Biochemist: The target is an SCP domain-containing protein from Alphaproteobacteria: MLGGALLLAGCQSKTPADVPPYYRDLARVNAVIDQATAQQMISQYRENNGRGRVVADPALISLAQQQARVIAAADDIRASLYPQNQLKNRLDAIGESKSYGVENVSAGYRTLAEAFSGWRESPTHNKVMLDERVTRMGIATAYSPSSKYKVFWSLVLVSPRG

The starting minibinder is: MKRKRKLTIEIEPENDEELELAFEIFERVDELIRELGIEQREPPRIFLSNDGSGRITATRELFL

Backbone model:
């Protein structure tokens, strides 16, 4: 026997809770990104590049959740560009019409580690992550088992509340 | 290295018509890769970025 605790952990160690947050497979019903991990990952990257840190904001997490669900339901990231789904209009709707925001939407990554690596390698996504004016963030995924992409992503970065 | 065979296509459309063209280009490249018998090692990835100036960038990433 591997030991009572190890046997229990070993036999059930493949659950999402046992895998480090960076590597959890988000292609699952009700998958949720660890916001603290994402905040630290993006903030550390920003500091390494001479930028300020960002703080996860519940309102922005909600906006990212809505966007990820919209593009997943459409199975088309272009749904993020419909007028009602554009970031500026979404910020207006929550009383942040004076806030400056940027966003990345993506599809195809299964884990936070993969998404972060891909975003860093893309000059335009990297530019969004390193925007100088933002201090708050929200990030979310939505799973669509019928999609060839499986996991749809929304990353929102916004300036201080005005 | 042979394991880093990635094709990235990035397009900055100026209007809705160019955005639709960008996505048509992405699909045709996907078709070409399939016709050439190149097996995808990873699912393709697709991105849209908004950089705060209102500029949209569309990016397709394929693994050859």
């Amino acid at each position: 026997m591997l030991g009572g605790a190890l046997l229990l952990a070993g036999c059930q160690s493949k659950t999402p809770a046992d895998v480090p947050p960076y590597y959890r497979d988000l292609a699952r019903v009700n998958a949720v990104i660890d916001q603290a991990t994402a905040q630290q990952m993006i903030s550390q990257y920003r500091e390494n590049n001479g930028r300020g840190r960002v703080v996860a904001d519940p309102a922005l997490i909600s906006l990212a959740q809505q966007q990820a669900r919209v593009i997943a339901a459409a199975d088309d990231i272009r749904a993020s560009l419909y007028p009602q789904n554009q970031l500026k209009n979404r910020l207006d709707a929550i009383g942040e019409s004076k806030s400056y925001g940027v966003e990345n939407v993506s599809a195809g990554y299964r884990t936070l580690a993969e998404a972060f690596s891909g975003w860093r390698e893309s000059p335009t996504h990297n530019k969004v992550m390193l925007d100088e004016r933002v201090t708050r963030m929200g990030i979310a995924t939505a799973y669509s088992p019928s999609s060839k992409y499986k996991v749809f992503w929304s990353l929102v970065l916004v300036s201080p509340r005005g | 290295m042979k394991r880093k065979r990635k094709l990235t296509i990035e397009i900055e459309p100026e209007n809705d018509e160019e955005l639709e063209l960008a996505f048509e280009i992405f699909e045709r490249v996907d078709e070409l890769i399939r016709e050439l018998g190149i097996e995808q090692r990873e699912p393709p990835r697709i991105f849209l970025s908004n950089d705060g100036s209102g500029r949209i960038t569309a990016t397709r990433e394929l693994f050859l």

Structural biologist: Every structure and outcome here is a computed prediction, with nothing measured in a lab.

Biochemist: What do the binder swaps p.Glu10Gln and p.Phe23Leu do in the first trial?

Structural biologist: Glu10 grazes target Ser122 and Thr124, while Phe23 rests against target Ile77 and Arg78. Predicted binding is weaker, so the start remains the incumbent. Gln10 sits much as before, but Leu23 no longer reaches Ile77, which may explain the loss.

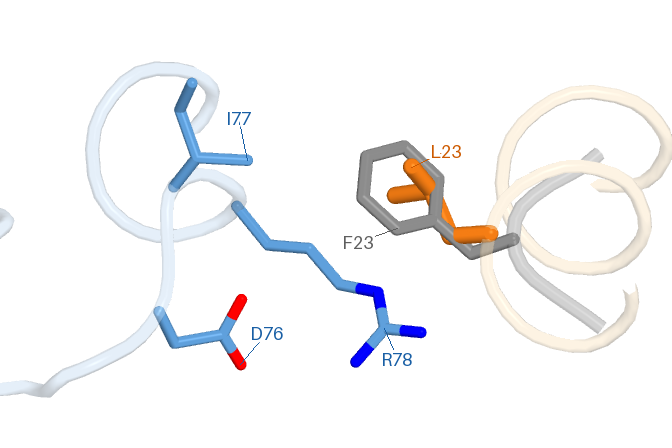
The p.Phe23Leu swap, old side chain gray and new orange, with target Asp76, Ile77 and Arg78 in blue. Throughout, dashed lines are the polar contacts of just the one model drawn; some don't hold up in repeat predictions, and the text doesn't count them.

Biochemist: What about p.Phe47Leu with p.Leu48Ile, in the binder's second strand?

Structural biologist: Phe47 contacts target Ser106, Tyr109, Ser122 and His125; Leu48 meets target Ile77, Leu81 and Val105. The pair brings a predicted gain and is kept. Leu47 retains Tyr109 and His125, while Ile48 adds target Arg78 and a backbone hydrogen bond to His125. The strand may sit more snugly.

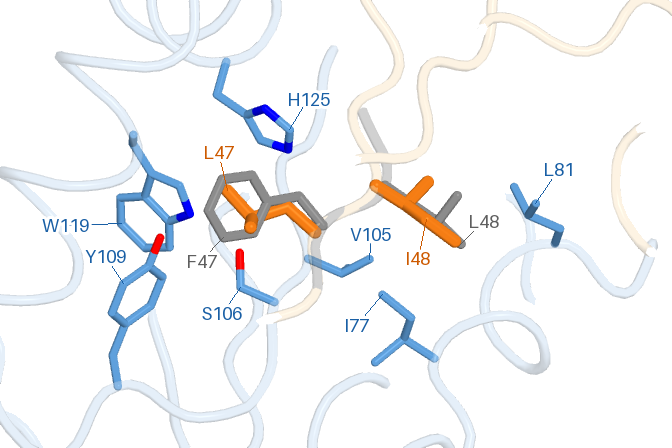
Swaps p.Leu48Ile and p.Phe47Leu, with target Ile77, Leu81, Tyr109 and His125.

Biochemist: And p.Phe23Ile, p.Ile48Leu, p.Ser49Asn and p.Asn50Leu?

Structural biologist: Phe23 and Ile48 share target Ile77 and Arg78, Ser49 hydrogen-bonds to target Thr124, and Asn50 pairs with target Glu103's backbone. The modelled interaction gets much weaker. The pose changes: Leu50 takes over the target's Ile77 and Leu81, Leu48 moves to its Ala107, Asn49 to its Ser106 and Tyr109, and Ile23 skims its Tyr149. Perhaps the new leucine at 50 pulls the strand out of register.

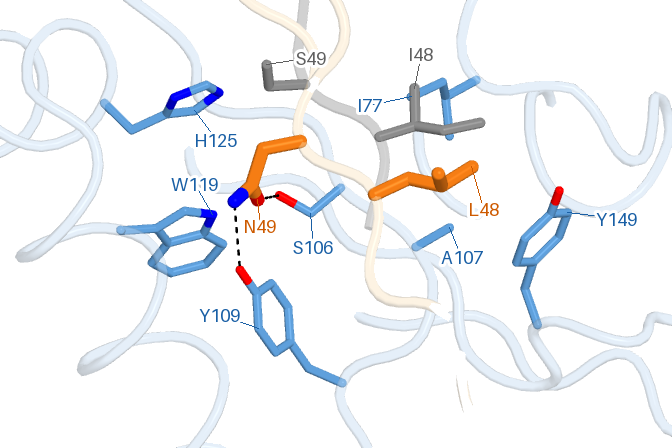
Swaps p.Ile48Leu and p.Ser49Asn, the old binder overlaid on the new pose, with target Ser106, Ala107, Tyr109 and Tyr149.

Biochemist: How do p.Leu47Ser and p.Arg60Phe fare?

Structural biologist: Leu47 touches target Tyr109 and His125. Arg60, in the third strand, hydrogen-bonds to target Tyr149 but lies near the target's positive Lys148. Predicted affinity is higher, making this the incumbent. Ser47 hydrogen-bonds to target Ser106, Phe60 makes no lasting contact, and binder Arg41 and Pro43 join the interface. Relief of charge repulsion may contribute.

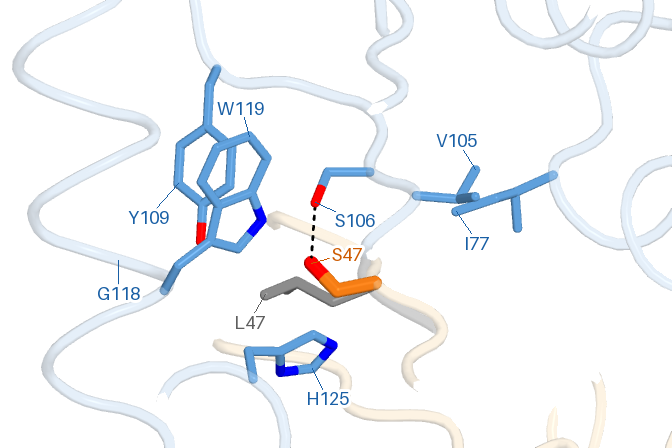
The p.Leu47Ser swap, with target Ser106, Tyr109 and His125.

Biochemist: What follows from p.Arg45Met, p.Ile46Val and p.Ile48Arg?

Structural biologist: Arg45 forms a salt bridge with target Glu114, and both isoleucines touch target Ile77. There is a large predicted loss. Val46 keeps its contacts, but Met45 loses the bridge, and Arg48 leaves Ile77 while reaching target Ser80 and Glu103. Those polar contacts probably cannot repay what is lost.

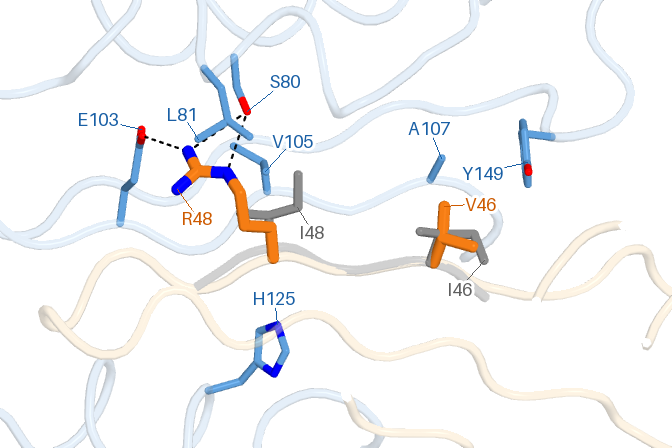
Swaps p.Ile48Arg and p.Ile46Val, with target Ser80, Leu81, Glu103 and Tyr149.

Biochemist: And the loop swaps p.Arg41Ala, p.Pro43Arg and p.Arg55Tyr?

Structural biologist: Arg41 pairs with target Glu114, Pro43 leans on target Lys148 and Tyr149, and Arg55 on target Thr124. The set is predicted to diminish binding. Tyr55 keeps Thr124, but Ala41 loses the salt bridge and Arg43 approaches target Arg110, suggesting a poorer charge match.

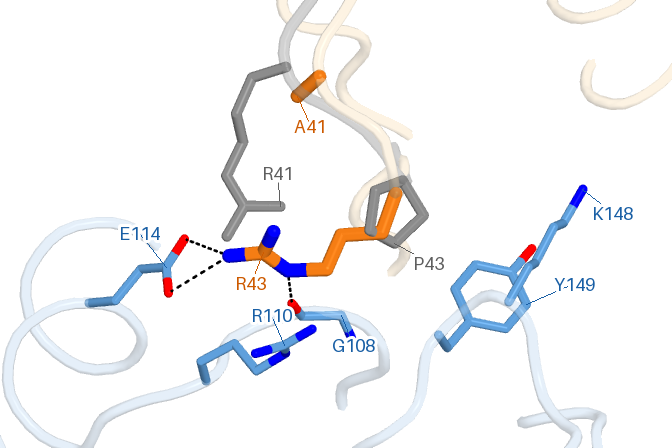
Swaps p.Pro43Arg and p.Arg41Ala, with target Arg110, Glu114 and Lys148.

Biochemist: What about p.Leu21Lys, p.Ser49Ala and p.Leu62Ile?

Structural biologist: Only Ser49 steadily contacts the target, at its Thr124 and His125. Predicted binding is stronger, and all three carry forward. Ala49 keeps both neighbours and adds a backbone hydrogen bond to His125, so a hydroxyl seems unnecessary here. Lys21 and Ile62 stay off the interface, though they could act indirectly.

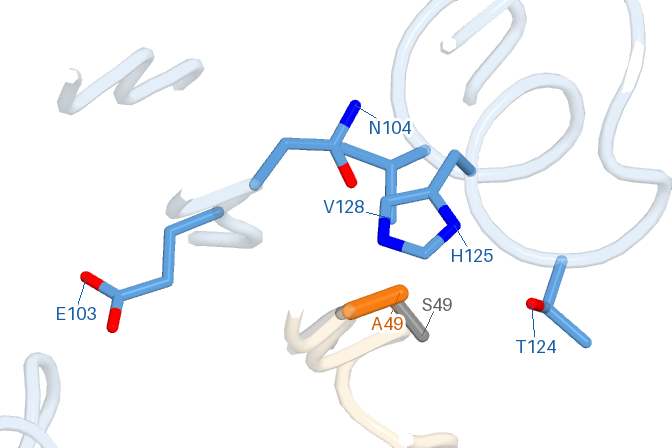
The p.Ser49Ala swap, with target Thr124, His125 and Val128.

Biochemist: How does the trial of p.Glu12Pro, p.Ile46Lys, p.Ser47Leu and p.Ile48Val go?

Structural biologist: Glu12, in a loop, has no regular partner; Ser47 bonds to target Ser106, and the isoleucines flanking it cover target Ile77. Predicted affinity is far lower. Pro12 stays clear, Lys46 hydrogen-bonds to target Tyr149, Leu47 regains target Tyr109, and Val48 loses side-chain contact with target Arg78 and Val105. Adding charge and trimming bulk around nonpolar Ile77 may both cost.

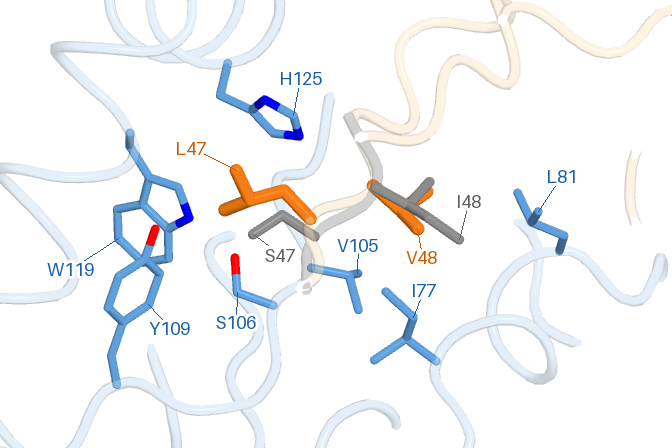
Swaps p.Ile48Val and p.Ser47Leu, with target Ile77, Val105, Ser106 and Tyr109.

Biochemist: And p.Leu19Thr, p.Glu42Gly, p.Ser47Leu and p.Glu61Gln?

Structural biologist: Leu19, in the helix, touches target Arg78 and Leu81, and Ser47 bonds to target Ser106. Glu42 and Glu61 lie near target Glu114 and Glu121 respectively. The modelled interaction gets stronger, giving a new incumbent. Thr19 and Gly42 make little or no contact, and Leu47 meets target Tyr109. Gln61 keeps a hydrogen bond to that tyrosine and adds one to target Gly118's backbone. Removing acids from beside acids plausibly helps.

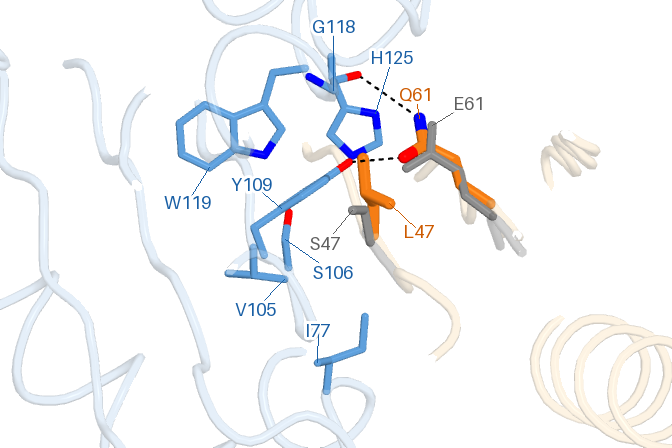
Swaps p.Ser47Leu and p.Glu61Gln, with target Tyr109, Gly118 and His125.

Biochemist: What do p.Lys6Gln and p.Glu27Arg do?

Structural biologist: Lys6, in the first strand, forms a salt bridge with target Glu121; Glu27, in the helix, brushes target Lys148. The predicted loss is large. Gln6 hardly reaches Glu121, and Arg27 finds no stable partner. The broken bridge is a likely cause, though the charge reversal could matter too.

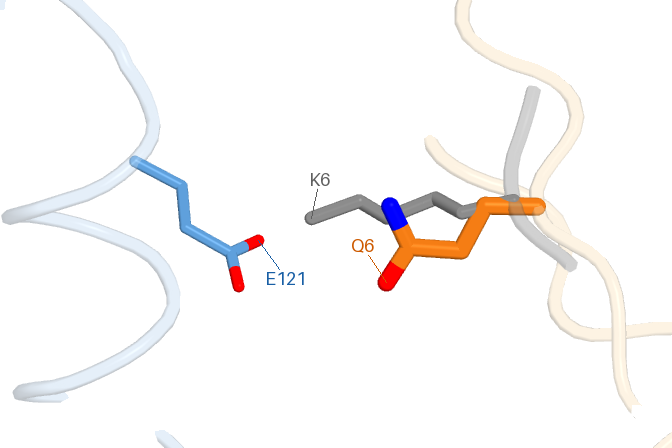
The p.Lys6Gln swap, with target Glu121.

Biochemist: What about p.Phe23Asp with p.Leu47Met?

Structural biologist: Phe23 covers target Ile77 and Arg78, and Leu47 target Tyr109 and His125. Predicted binding is much weaker. Met47 additionally reaches target Gly118 and Trp119, but Asp23 gives up Ile77, and the helix loses salt bridges to target Arg78 and Lys148. A loosened helix may outweigh the extra packing.

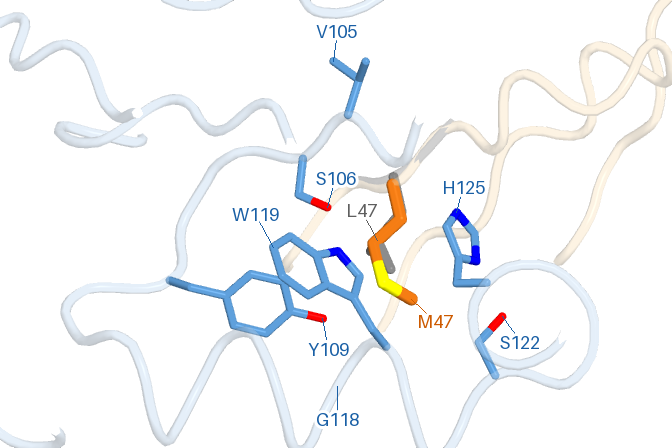
The p.Leu47Met swap, with target Tyr109, Gly118, Trp119 and His125.

Biochemist: And p.Pro44Ser with p.Leu47Glu?

Structural biologist: Pro44, in a loop, skims target Ala107, Gly108 and Tyr149; Leu47 lies against target Tyr109 and His125. These swaps are predicted to diminish binding sharply. Ser44 sits similarly, while Glu47 hydrogen-bonds to target Ser106, Tyr109 and Trp119. Burying a charge among aromatic rings probably costs more than those bonds return, and losing proline may slacken the loop.

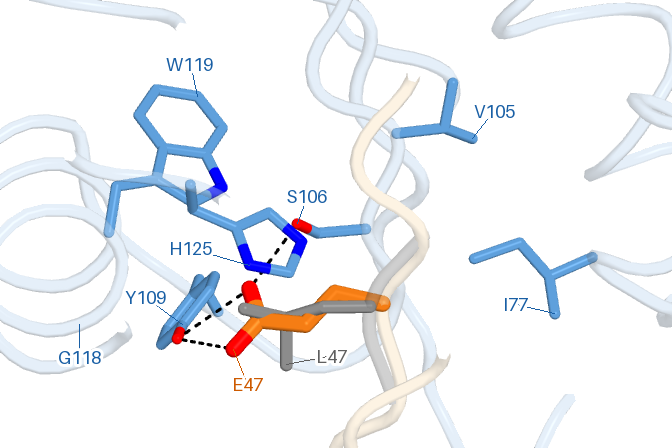
The p.Leu47Glu swap, with target Ser106, Tyr109 and Trp119.

Biochemist: How do p.Arg45Tyr and p.Asp51Ile fare?

Structural biologist: Arg45 pairs with target Glu114, and Asp51, just past the strand, with target Lys127. Predicted affinity is much lower. Tyr45 hydrogen-bonds to Glu114, and Ile51 settles against target Val102, Lys127 and Val128. Neutral contacts seem poor substitutes for these salt bridges.

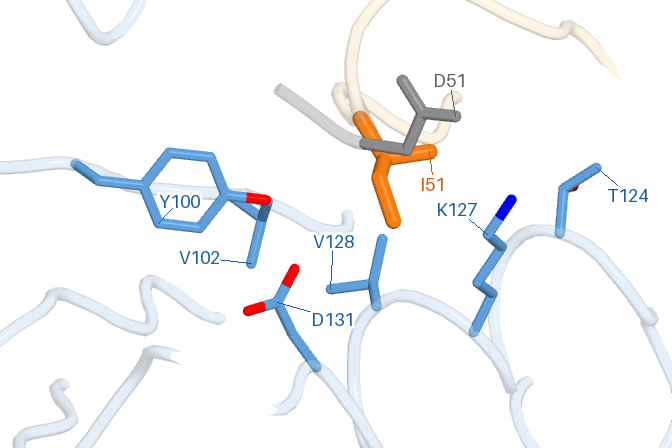
The p.Asp51Ile swap, with target Val102, Lys127 and Val128.

Biochemist: What happens with p.Glu10Arg and p.Ile48Val?

Structural biologist: Glu10 hydrogen-bonds to target Ser122, and Ile48 spans target Ile77, Leu81 and Val105. The modelled interaction gets weaker. Arg10 trades its bond for contact with target Pro123. Val48 keeps its backbone bonds, but its side chain reaches only Ile77, probably underfilling the patch.

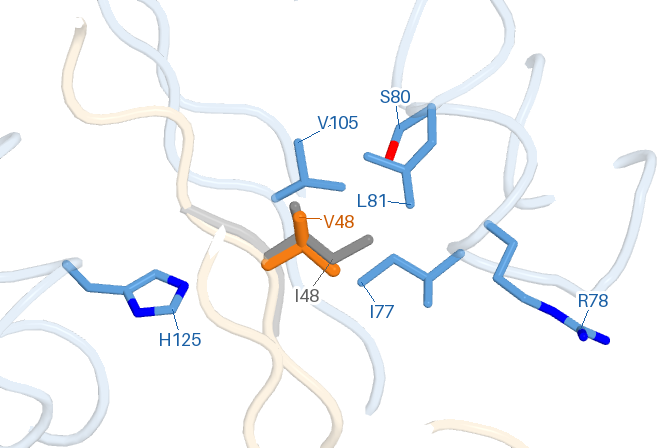
The p.Ile48Val swap, with target Ile77, Leu81 and Val105.

Biochemist: And p.Arg45Met, p.Leu47Glu, p.Ala49Asp and p.Gln61Glu?

Structural biologist: Arg45 bridges to target Glu114, Leu47 and Ala49 touch target His125, and Gln61 bonds to target Tyr109 and Gly118. A large predicted loss follows. Glu47 and Asp49 both hydrogen-bond to His125, but Met45 loses the bridge and Glu61 disengages. The added negative charge likely suits this partly acidic face poorly.

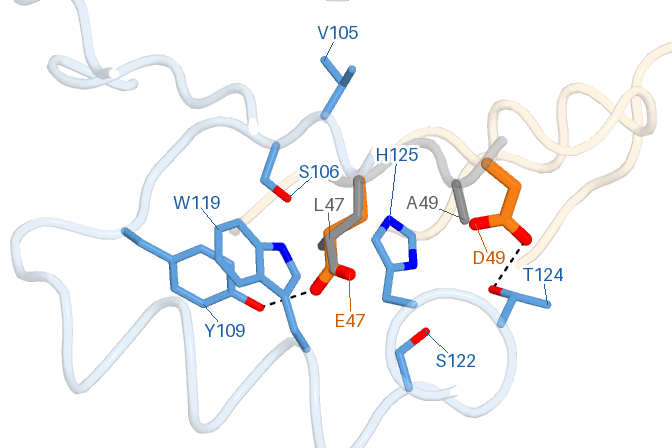
Swaps p.Leu47Glu and p.Ala49Asp, with target Tyr109, Thr124 and His125.

Biochemist: What about p.Phe23Glu, p.Arg45Met, p.Thr57Val and p.Gln61Glu?

Structural biologist: In that order, the old residues contact the target's Ile77 and Arg78, its Glu114, its Thr124, and its Tyr109 and Gly118. Predicted binding is far weaker. Glu23 leaves Ile77 and sits near target Asp76, Met45 cannot form the salt bridge, Val57 shifts to target His125, and Glu61 lets go. Mismatched charge is again plausible, though no swap is isolated.

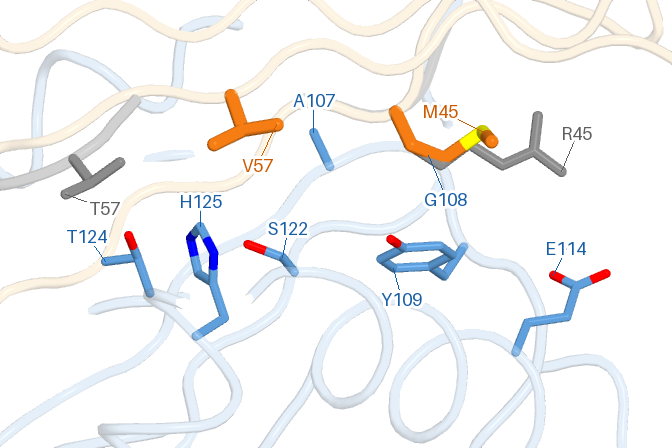
Swaps p.Arg45Met and p.Thr57Val, with target Glu114, Thr124 and His125.

Biochemist: And p.Lys6Arg with p.Ile48Arg?

Structural biologist: Lys6 pairs with target Glu121, and Ile48 covers target Ile77, Leu81 and Val105. The modelled interaction gets far weaker. Arg6 preserves the salt bridge, whereas Arg48 keeps its backbone bonds but rests against Leu81 alone. That points toward a charged side chain being ill suited to this nonpolar patch.

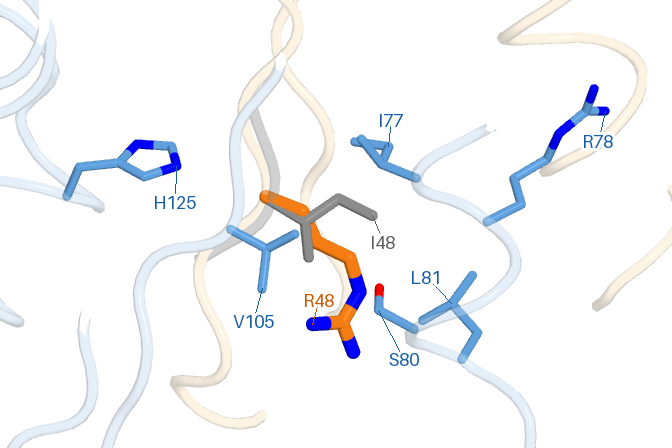
The p.Ile48Arg swap, with target Ile77, Leu81 and Val105.

Biochemist: Which design comes out best?

Structural biologist: The incumbent from the ninth trial, whose predicted binding is far stronger than the start's. It carries p.Leu19Thr, p.Leu21Lys, p.Glu42Gly, p.Phe47Leu, p.Leu48Ile, p.Ser49Ala, p.Arg60Phe, p.Glu61Gln and p.Leu62Ile.

Its sequence is: MKRKRKLTIEIEPENDEETEKAFEIFERVDELIRELGIEQRGPPRILIANDGSGRITATFQIFL

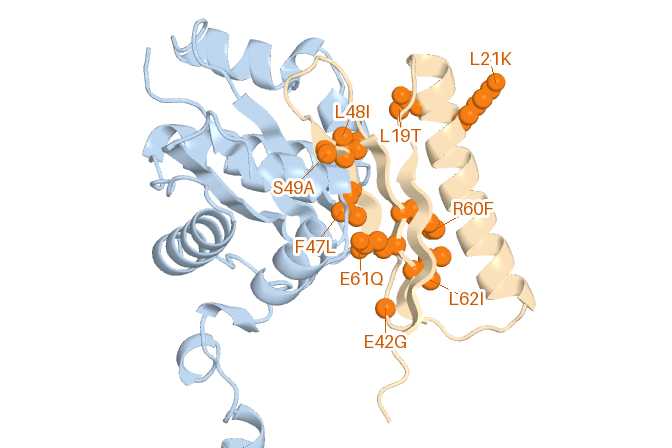
The final complex, target pale blue and binder pale orange, with side chains that differ from the start as orange spheres.

Biochemist: So what does this target want from a binder?

Structural biologist: The swaps always come in groups, so individual preferences are inferences. The predictions favor a strand whose backbone at binder positions 46, 48 and 50 pairs with target Ala107, Val105 and Glu103. They favor isoleucines at 46 and 48, with phenylalanine at 23, to cover the nonpolar patch around target Ile77. Facing target His125, they favor uncharged residues: leucine or serine at 47, and a small one such as alanine at 49.

Around that core, they favor complementary charges, with binder Lys6, Arg45 and Asp51 opposite target Glu121, Glu114 and Lys127, and neutral residues at binder positions 42, 60 and 61. They argue against losing those salt bridges, removing the ring at 23, shrinking 48, or placing charges at 46 through 49, even when those charges bring new hydrogen bonds.